# Swapping residues in a nanobody against oyster sulfhydryl light chain

A lone tryptophan sits among methionines, leucines and lysines on a mostly helical surface of sulfhydryl light chain from oysters (Ostreidae), the target of this nanobody. Every structure and binding effect described here is computed, and none is measured.

Target sequence: MSKVEETRKMWSEKFDSFDTSGNGELTVNELKAALVGMGANLTDQEIAAIFSDIDGDGSKAISKDEFIREMTKKNRQDAFKEFFNANDTDGSGALTADEIRKFAEMDSESSVEEILKQCDANSDGKITLEEFLKGIDG

Starting nanobody: QLQLVESGGGLVQAGGSMRLSCAASRNSFILYAGWHRQAPGKQRELVAKIEGTRTDYADSVKGRFTISRDNTKNTVYLQMNSLKVEDTAVYYCAALGLRPGGYYWGQGTQVTVSS

This is the structural model for those sequences.
Amino acid sequence: MSKVEETRKMWSEKFDSFDTSGNGELTVNELKAALVGMGANLTDQEIAAIFSDIDGDGSKAISKDEFIREMTKKNRQDAFKEFFNANDTDGSGALTADEIRKFAEMDSESSVEEILKQCDANSDGKITLEEFLKGIDG
Amino acid sequence: QLQLVESGGGLVQAGGSMRLSCAASRNSFILYAGWHRQAPGKQRELVAKIEGTRTDYADSVKGRFTISRDNTKNTVYLQMNSLKVEDTAVYYCAALGLRPGGYYWGQGTQVTVSS
């Protein structure tokens, strides 16, 4: 089991413990209680900003998938950098879309098609490391 | 991004004490922190973790090591007492950070316990 997959499993269990209503979603107040319980010293404004970053569709409820995606984001970026460096055989700093799709499938990167769509304006769909990481951050 | 910097390592005689520090580079985004160690030829192992007020320890260090945190300084500590030669390892700080979310690791600090 990869390090990213172990972390994802851990956060899935944490989410279930935070979701006291059991409906598969977190409100901003449930998120606040969870972060404070883990030792965060955050203002309500900071918590609202974090909530907004995770709540990708603006529904004002965070799904389990949205939560896990945000909580694993750095780990997934680091894993992609390792994959990229191992597969950049010509040293160009770019991989094909198919190579990136294989990595994303292995690490469950669900936004990869949207990222590739935004970056695929050039010929054959090659994507630089910097372009893909910007897509993950955006 | 969150950066973690360990300090406090070095050489100590068996039976001695040492305190490790892990300073976070940005405000109070350390949600959960832990100390891991890796002895030569061995896999990295969790030594101690702190989440809120809850602490947890590996059996090999219970009663000898204490993890604590100071949120006003964004710093996590590992107090190590009654040190044994088998505690010799590189000690790594790890913490959960946000924006982006994930585990962050320090570069490690060497602790060497001589007999």

Numbering runs sequentially along each chain and follows no antibody scheme. Each design is made from the running best and compared with it.

## G52L and G97I

In the binder's CDR2, G52 shares a backbone hydrogen bond with target M38, while G97 in CDR3 has no steady partner. If the binder is edited by G52L and G97I, it is predicted to bind more strongly, so both swaps carry forward.

L52 rests against target M38, and I97 grazes target W11. The binder also shifts, bringing its CDR1 residue F29 onto target L35, M38 and A40. This added hydrophobic contact may explain the gain, though neither swap can be credited alone.

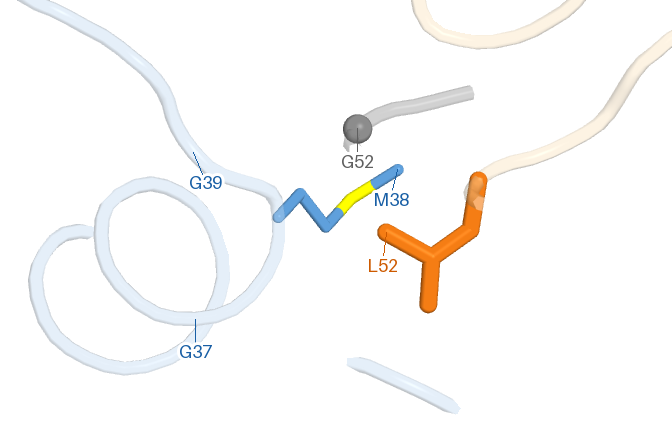
G52L is shown near target G37, M38 and G39, with the old side chain gray, the new one orange and target residues blue. In every panel, a dashed line is a polar contact in that particular model; the text goes by what most predictions agree on, which may be fewer bonds.

## L31F and Y32F

In CDR1, binder L31 touches target W11, F18 and M38, and Y32 touches target M10. The L31F and Y32F variant's affinity is estimated to be far lower than that of the running best.

No reliable binding arrangement emerges. A rigid ring may crowd the leucine's space, but there are no contacts to confirm this.

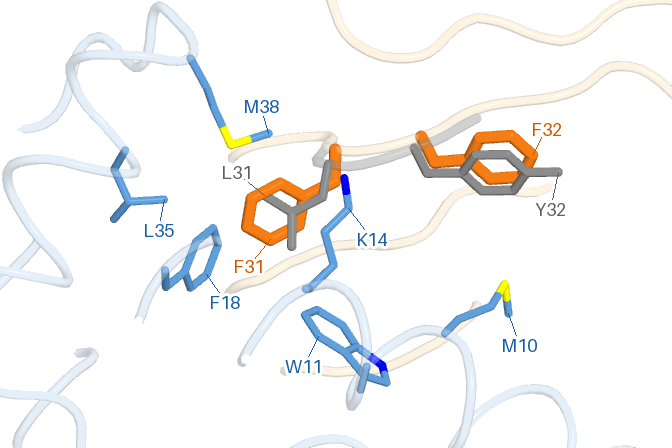
L31F and Y32F are shown with target M10, W11, F18 and M38.

## L98F

Binder L98, in CDR3, nestles among target W11, L35 and I50. Think of L98F as a large downgrade to predicted binding.

The ring keeps those partners and also reaches target L31, F67 and M71, but binder F29, L31 and L52 each lose contact elsewhere. Extra bulk here probably keeps the other loops from seating properly.

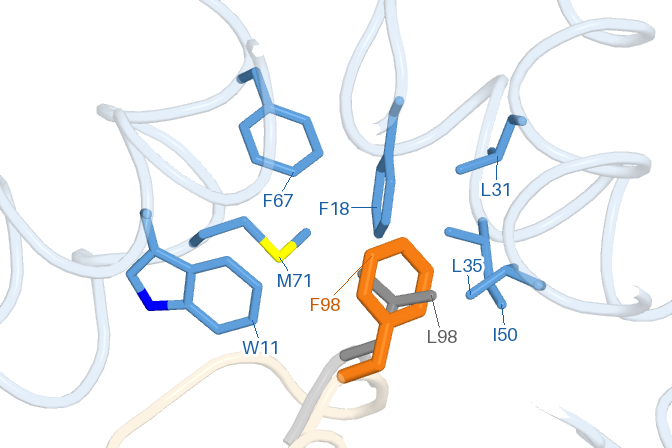
L98F is shown among target W11, L35, I50, F67 and M71.

## L52G and R54S

In CDR2, binder L52 leans on target M38, and R54 makes no lasting contact. When L52G and R54S are modeled, the complex is stabilized, and this design becomes the running best.

The restored glycine only brushes target M38, and S54 finds no steady partner, so the contacts do not explain the gain. They do suggest that leucine at 52 is dispensable.

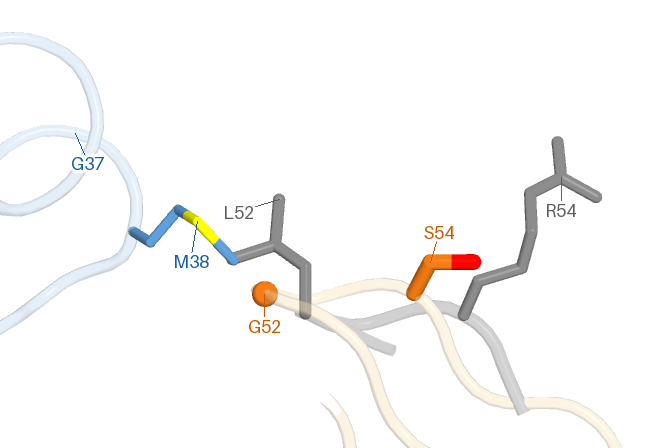
L52G and R54S are shown with target G37 and M38.

## L98V and G101V

Binder L98 contacts target W11, L35 and I50, while its CDR3 neighbor G101 skims target M71 and K74. The L98V and G101V variant, modeled with the target, is seemingly a weaker binder.

V98 meets target L42 and I50, and V101 meets target I50 and I54. The binder shifts, and its L31 leaves target W11 and F18. Valine may be too short at 98 or too stiff at 101.

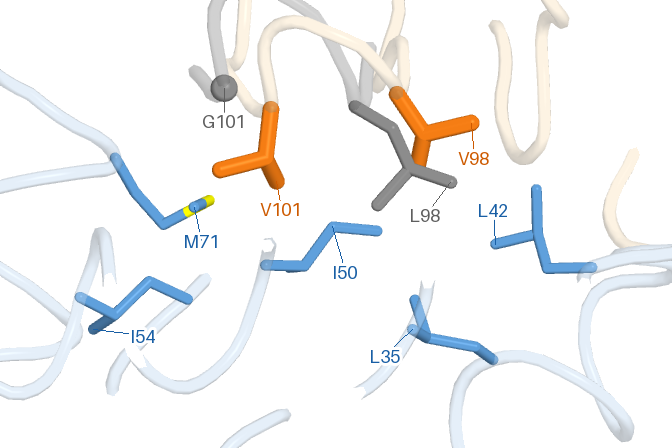
L98V and G101V are shown near target L42, I50 and I54, with the old binder laid onto the new pose.

## F29A and L31S

Binder F29 covers target L35, M38, G39 and A40, and binder L31 touches target W11, K14, F18 and M38. With F29A and L31S, the binder is expected to bind less strongly.

A29 retains only glancing contacts, and S31 keeps just target K14 and M38. The salt bridge from binder R99 to target D53 also disappears. The smaller side chains probably leave hydrophobic surface uncovered.

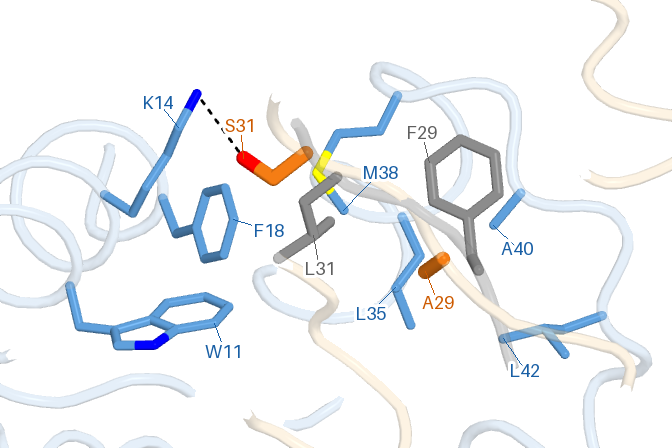
F29A and L31S are shown with target W11, F18, L35, M38 and A40.

## F29K

Binder F29 lies across target L35 and M38 and the adjoining loop residues G39 and A40. The F29K variant's affinity is estimated to fall far below that of the running best.

The binder cannot be placed with confidence. A flexible, charged lysine is likely a poor substitute for a flat ring on this nonpolar patch.

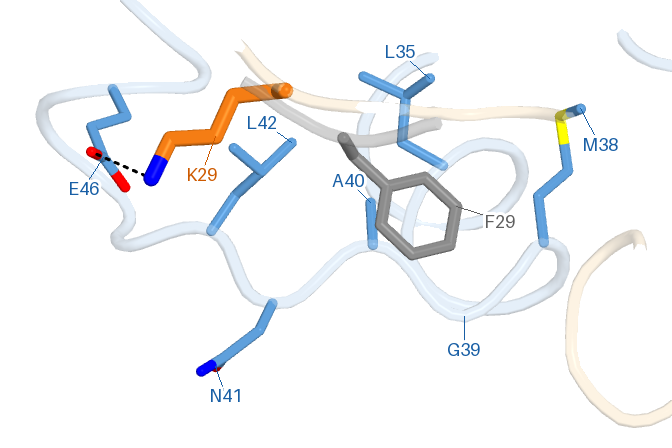
F29K is shown beside target L35, M38, G39 and A40.

## L98F and G101P

Binder L98 sits against target W11, L35 and I50, and G101 lightly touches target M71 and K74. Think of L98F with G101P as a downgrade to modeled binding.

F98 adds target L31 and M71, and P101 also presses on M71. However, binder R99 loses its salt bridge to target D53, and binder G102 its backbone hydrogen bond to target M71. The ring, the rigid proline or both may distort CDR3.

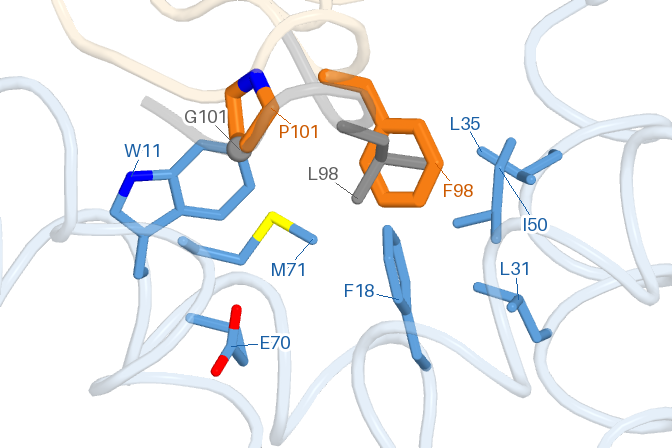
L98F and G101P are shown with target W11, L35, I50 and M71.

## E51L and L96V

Binder E51 in CDR2 forms a salt bridge with target K14, and L96 in CDR3 lies against target M10 and W11. When E51L and L96V are modeled, the complex is greatly destabilized.

No dependable pose results. Losing the charge pair and shortening a hydrophobic side chain are both plausible causes, and this design cannot separate them.

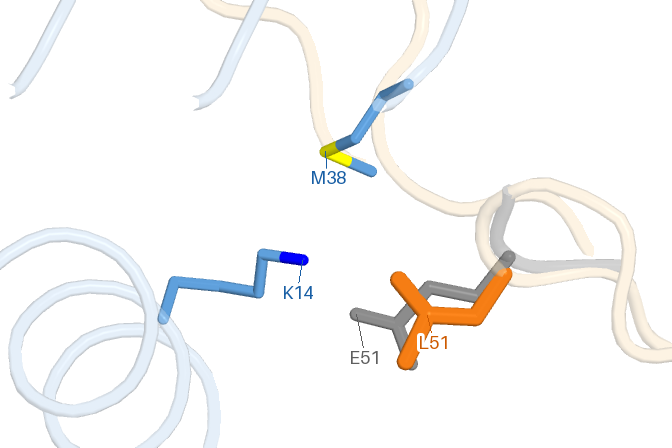
E51L is shown near target K14 and M38, with the variant laid onto the earlier design's pose.

## Y32M

Binder Y32, in CDR1, rests on target M10. The Y32M variant, modeled in complex with the target, is seemingly a stronger binder and becomes the running best.

M32 only grazes target M10, so added contact does not account for the gain. A slimmer, more flexible side chain may let its neighbors settle better.

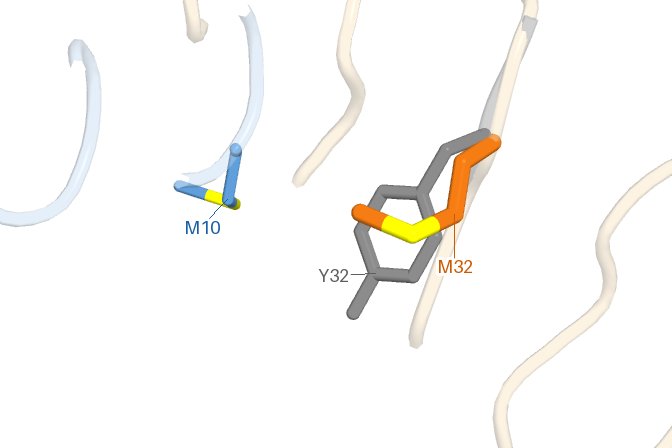
Y32M is shown next to target M10.

## L98F and R99K

Binder L98 touches target W11, L35 and I50, while R99 lies along target I50 and pairs with target D53. If the binder takes L98F and R99K, it is predicted to bind far less strongly.

K99 preserves the arginine's contacts, salt bridge included. F98 again extends to target L31, F67 and M71, as binder F29 leaves target L35 and framework N71 loses its hydrogen bond to target G39. The resemblance to L98F alone casts suspicion on the ring.

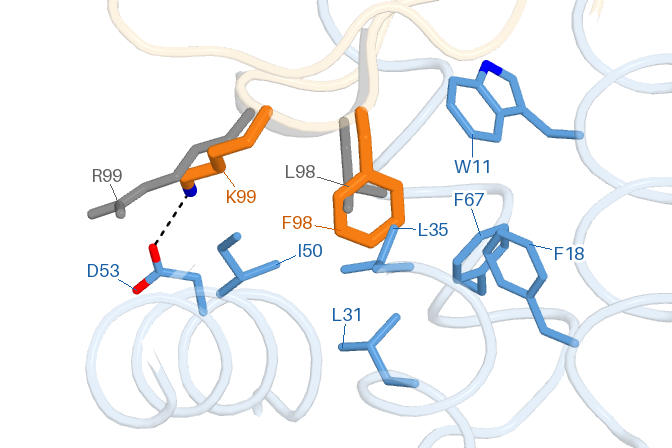
L98F and R99K are shown with target W11, L35, I50, D53 and F67.

## L98F with M32 in place

Here the only swap is at binder L98, still beside target W11, L35 and I50. The L98F variant's affinity is estimated to be far lower than that of the running best.

The ring makes the same extra contacts, and binder F29 again loses target L35. L98F is thus costly without R99K. A side chain can touch more of the target and still seem to spoil the overall fit.

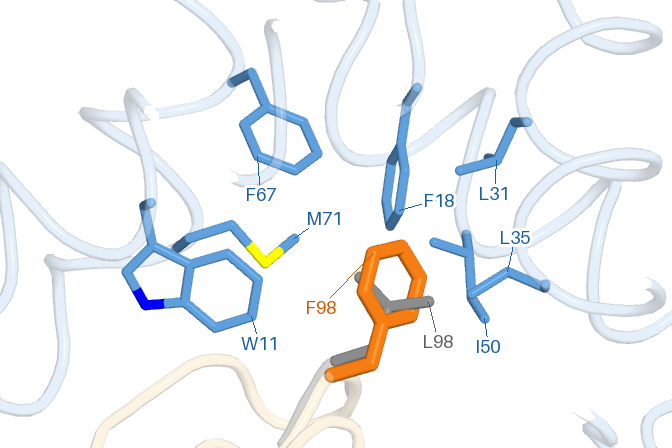
L98F is shown with target W11, F18, L35, I50, F67 and M71.

## F29H and G102M

Binder F29 covers target L35 and M38 through A40, and G102 in CDR3 bonds backbone to backbone with target M71. Think of F29H with G102M as a severe downgrade to predicted binding.

The binder's placement becomes uncertain. Histidine may be too polar for the patch, as lysine seems to be, or position 102 may need glycine's backbone freedom.

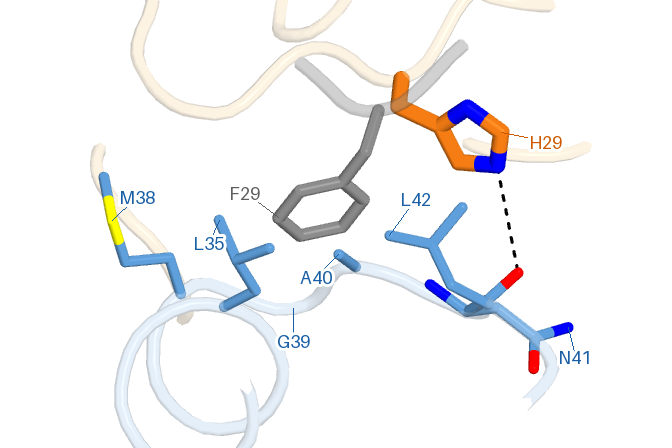
F29H is shown near target L35, M38, G39 and A40.

## Y104Q

At the end of CDR3, binder Y104 lies against target K74. When Y104Q is modeled, the complex is strongly destabilized.

Q104 scarcely reaches that lysine. An aromatic ring offers a broad face to lysine's long hydrocarbon stem, which glutamine probably cannot match. The tyrosine may also support the loop's shape.

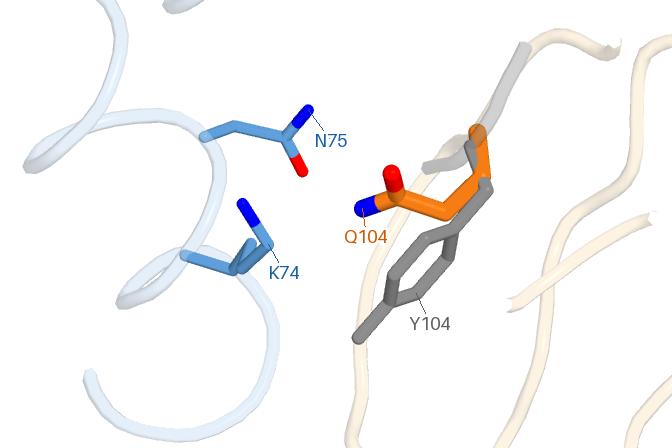
Y104Q is shown with target K74 and N75.

## G101W and G102F

Binder G101 skims target E70, M71 and K74, and G102 hydrogen-bonds to the backbone of target M71. The modeled G101W and G102F variant is seemingly a much weaker binder.

W101 reaches target W11, L35, I50 and M71, while F102 meets target K74 and N75. The pose shifts, pulling binder F29 off target L35 and A40, and binder L31 off target W11. The new tryptophan appears to compete for the space that binder L98 fills.

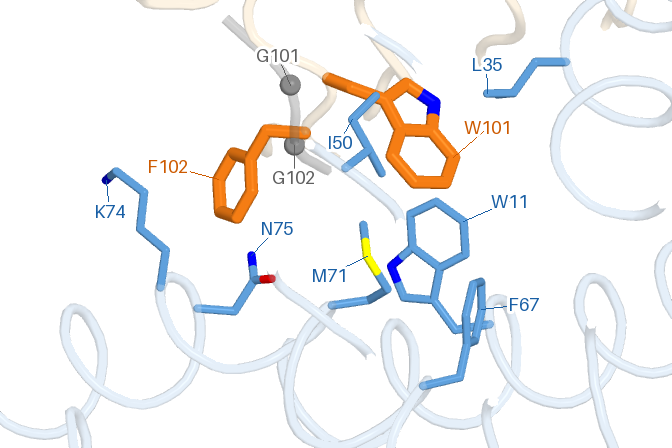
G101W and G102F are shown with target W11, I50, M71, K74 and N75, with the old binder laid onto the new pose.

## L96F and Y103W

In CDR3, binder L96 contacts target M10 and W11, and Y103 touches target M10 and makes a backbone hydrogen bond to target N75. Edited by L96F and Y103W, the binder is expected to bind far less strongly.

F96 trades target M10 for M71, while W103 keeps the tyrosine's contacts and adds a backbone bond to target K74. The binder moves, and its F29 loses target L35, G39 and A40. The larger rings may lever CDR1 out of position.

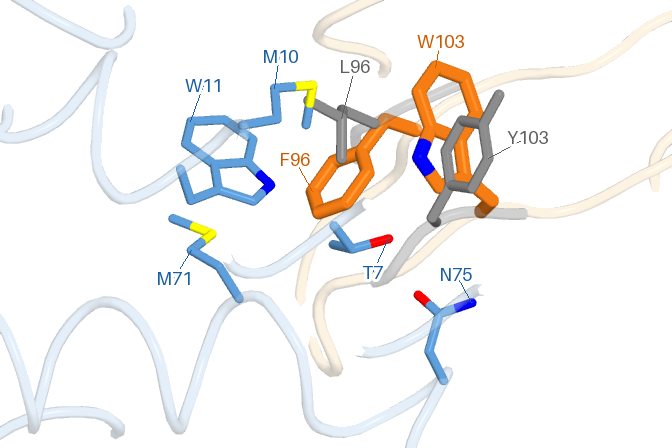
L96F and Y103W are shown with target T7, M10, W11, M71 and N75.

## M32E and R99L

Binder M32 brushes target M10, and R99 contacts target I50 and pairs with target D53. The M32E and R99L variant's estimated affinity is far below that of the running best.

E32 gains a salt bridge to target K14, while L99 keeps target I50 but cannot pair with D53. The lost bridge may outweigh the new one, especially as binder E51 already serves that lysine.

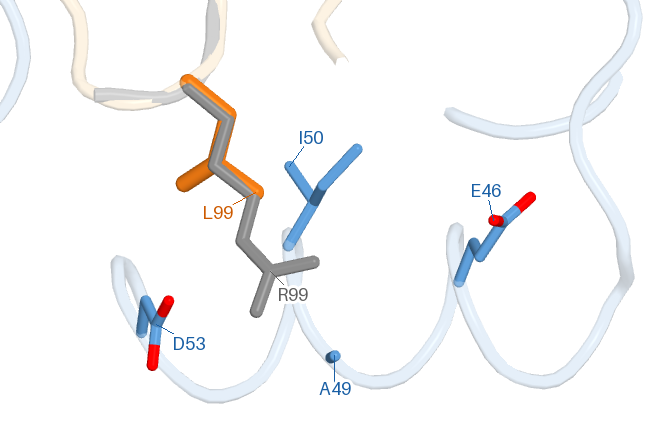
R99L is shown near target E46, A49, I50 and D53.

## I97F and R99T

Binder I97 grazes target W11, and R99 engages target I50 and D53. Think of I97F with R99T as a major downgrade to computed binding.

F97 still hardly touches target W11, and T99 keeps target I50 without the salt bridge. Binder G102 also loses its backbone bond to target M71. The missing positive charge is again a plausible cause, although no design isolates it.

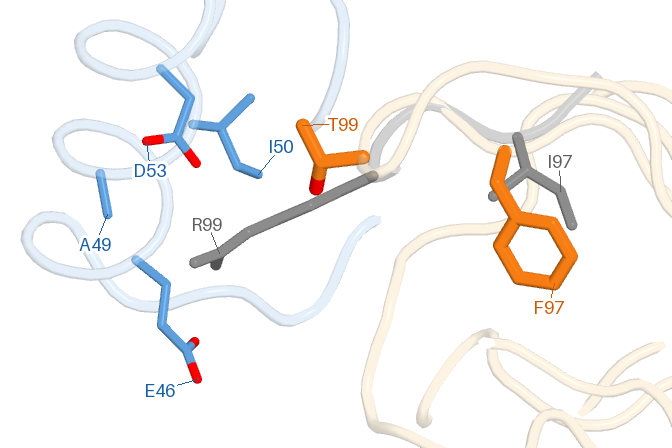
I97F and R99T are shown with target E46, A49, I50 and D53.

## The final design: Y32M, R54S and G97I

The best design overall is the one that adds Y32M, retaining R54S and G97I with glycine restored at 52. It is predicted to bind far better than the starting nanobody, and its interface is modeled with confidence.

Final nanobody: QLQLVESGGGLVQAGGSMRLSCAASRNSFILMAGWHRQAPGKQRELVAKIEGTSTDYADSVKGRFTISRDNTKNTVYLQMNSLKVEDTAVYYCAALILRPGGYYWGQGTQVTVSS

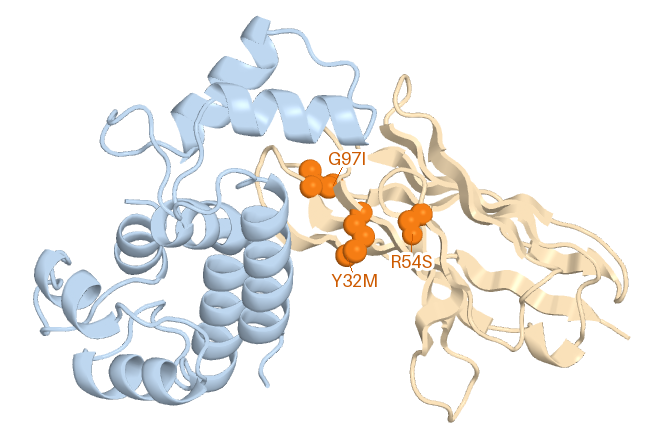
The whole final complex is shown with the target pale blue, the binder pale orange and the side chains that differ from the start as orange spheres.

## What this target wants

The predictions favor a hydrophobic center of well-matched size. Binder F29 supplies a nonpolar ring for target L35, M38, G39 and A40, while leucines at binder positions 31, 96 and 98 gather around target W11. The evidence on size is clearest at 98, where phenylalanine alone is costly.

Around that center, they favor an acidic side chain at binder 51 for target K14, a basic one at 99 for target D53, and tyrosine at 104 against target K74. The case for both charges rests on paired swaps. Hydrogen bonds link binder N71, G102 and Y103 to target G39, M71 and N75, respectively.

The predictions argue against enlarging the central leucines, trimming binder F29 and L31 or making them polar, removing the salt bridges, and replacing the glycines at 101 and 102. The retained swaps all lie where the binder touches the target lightly or not at all, so the favored approach is to vary those margins and preserve the fit of the center.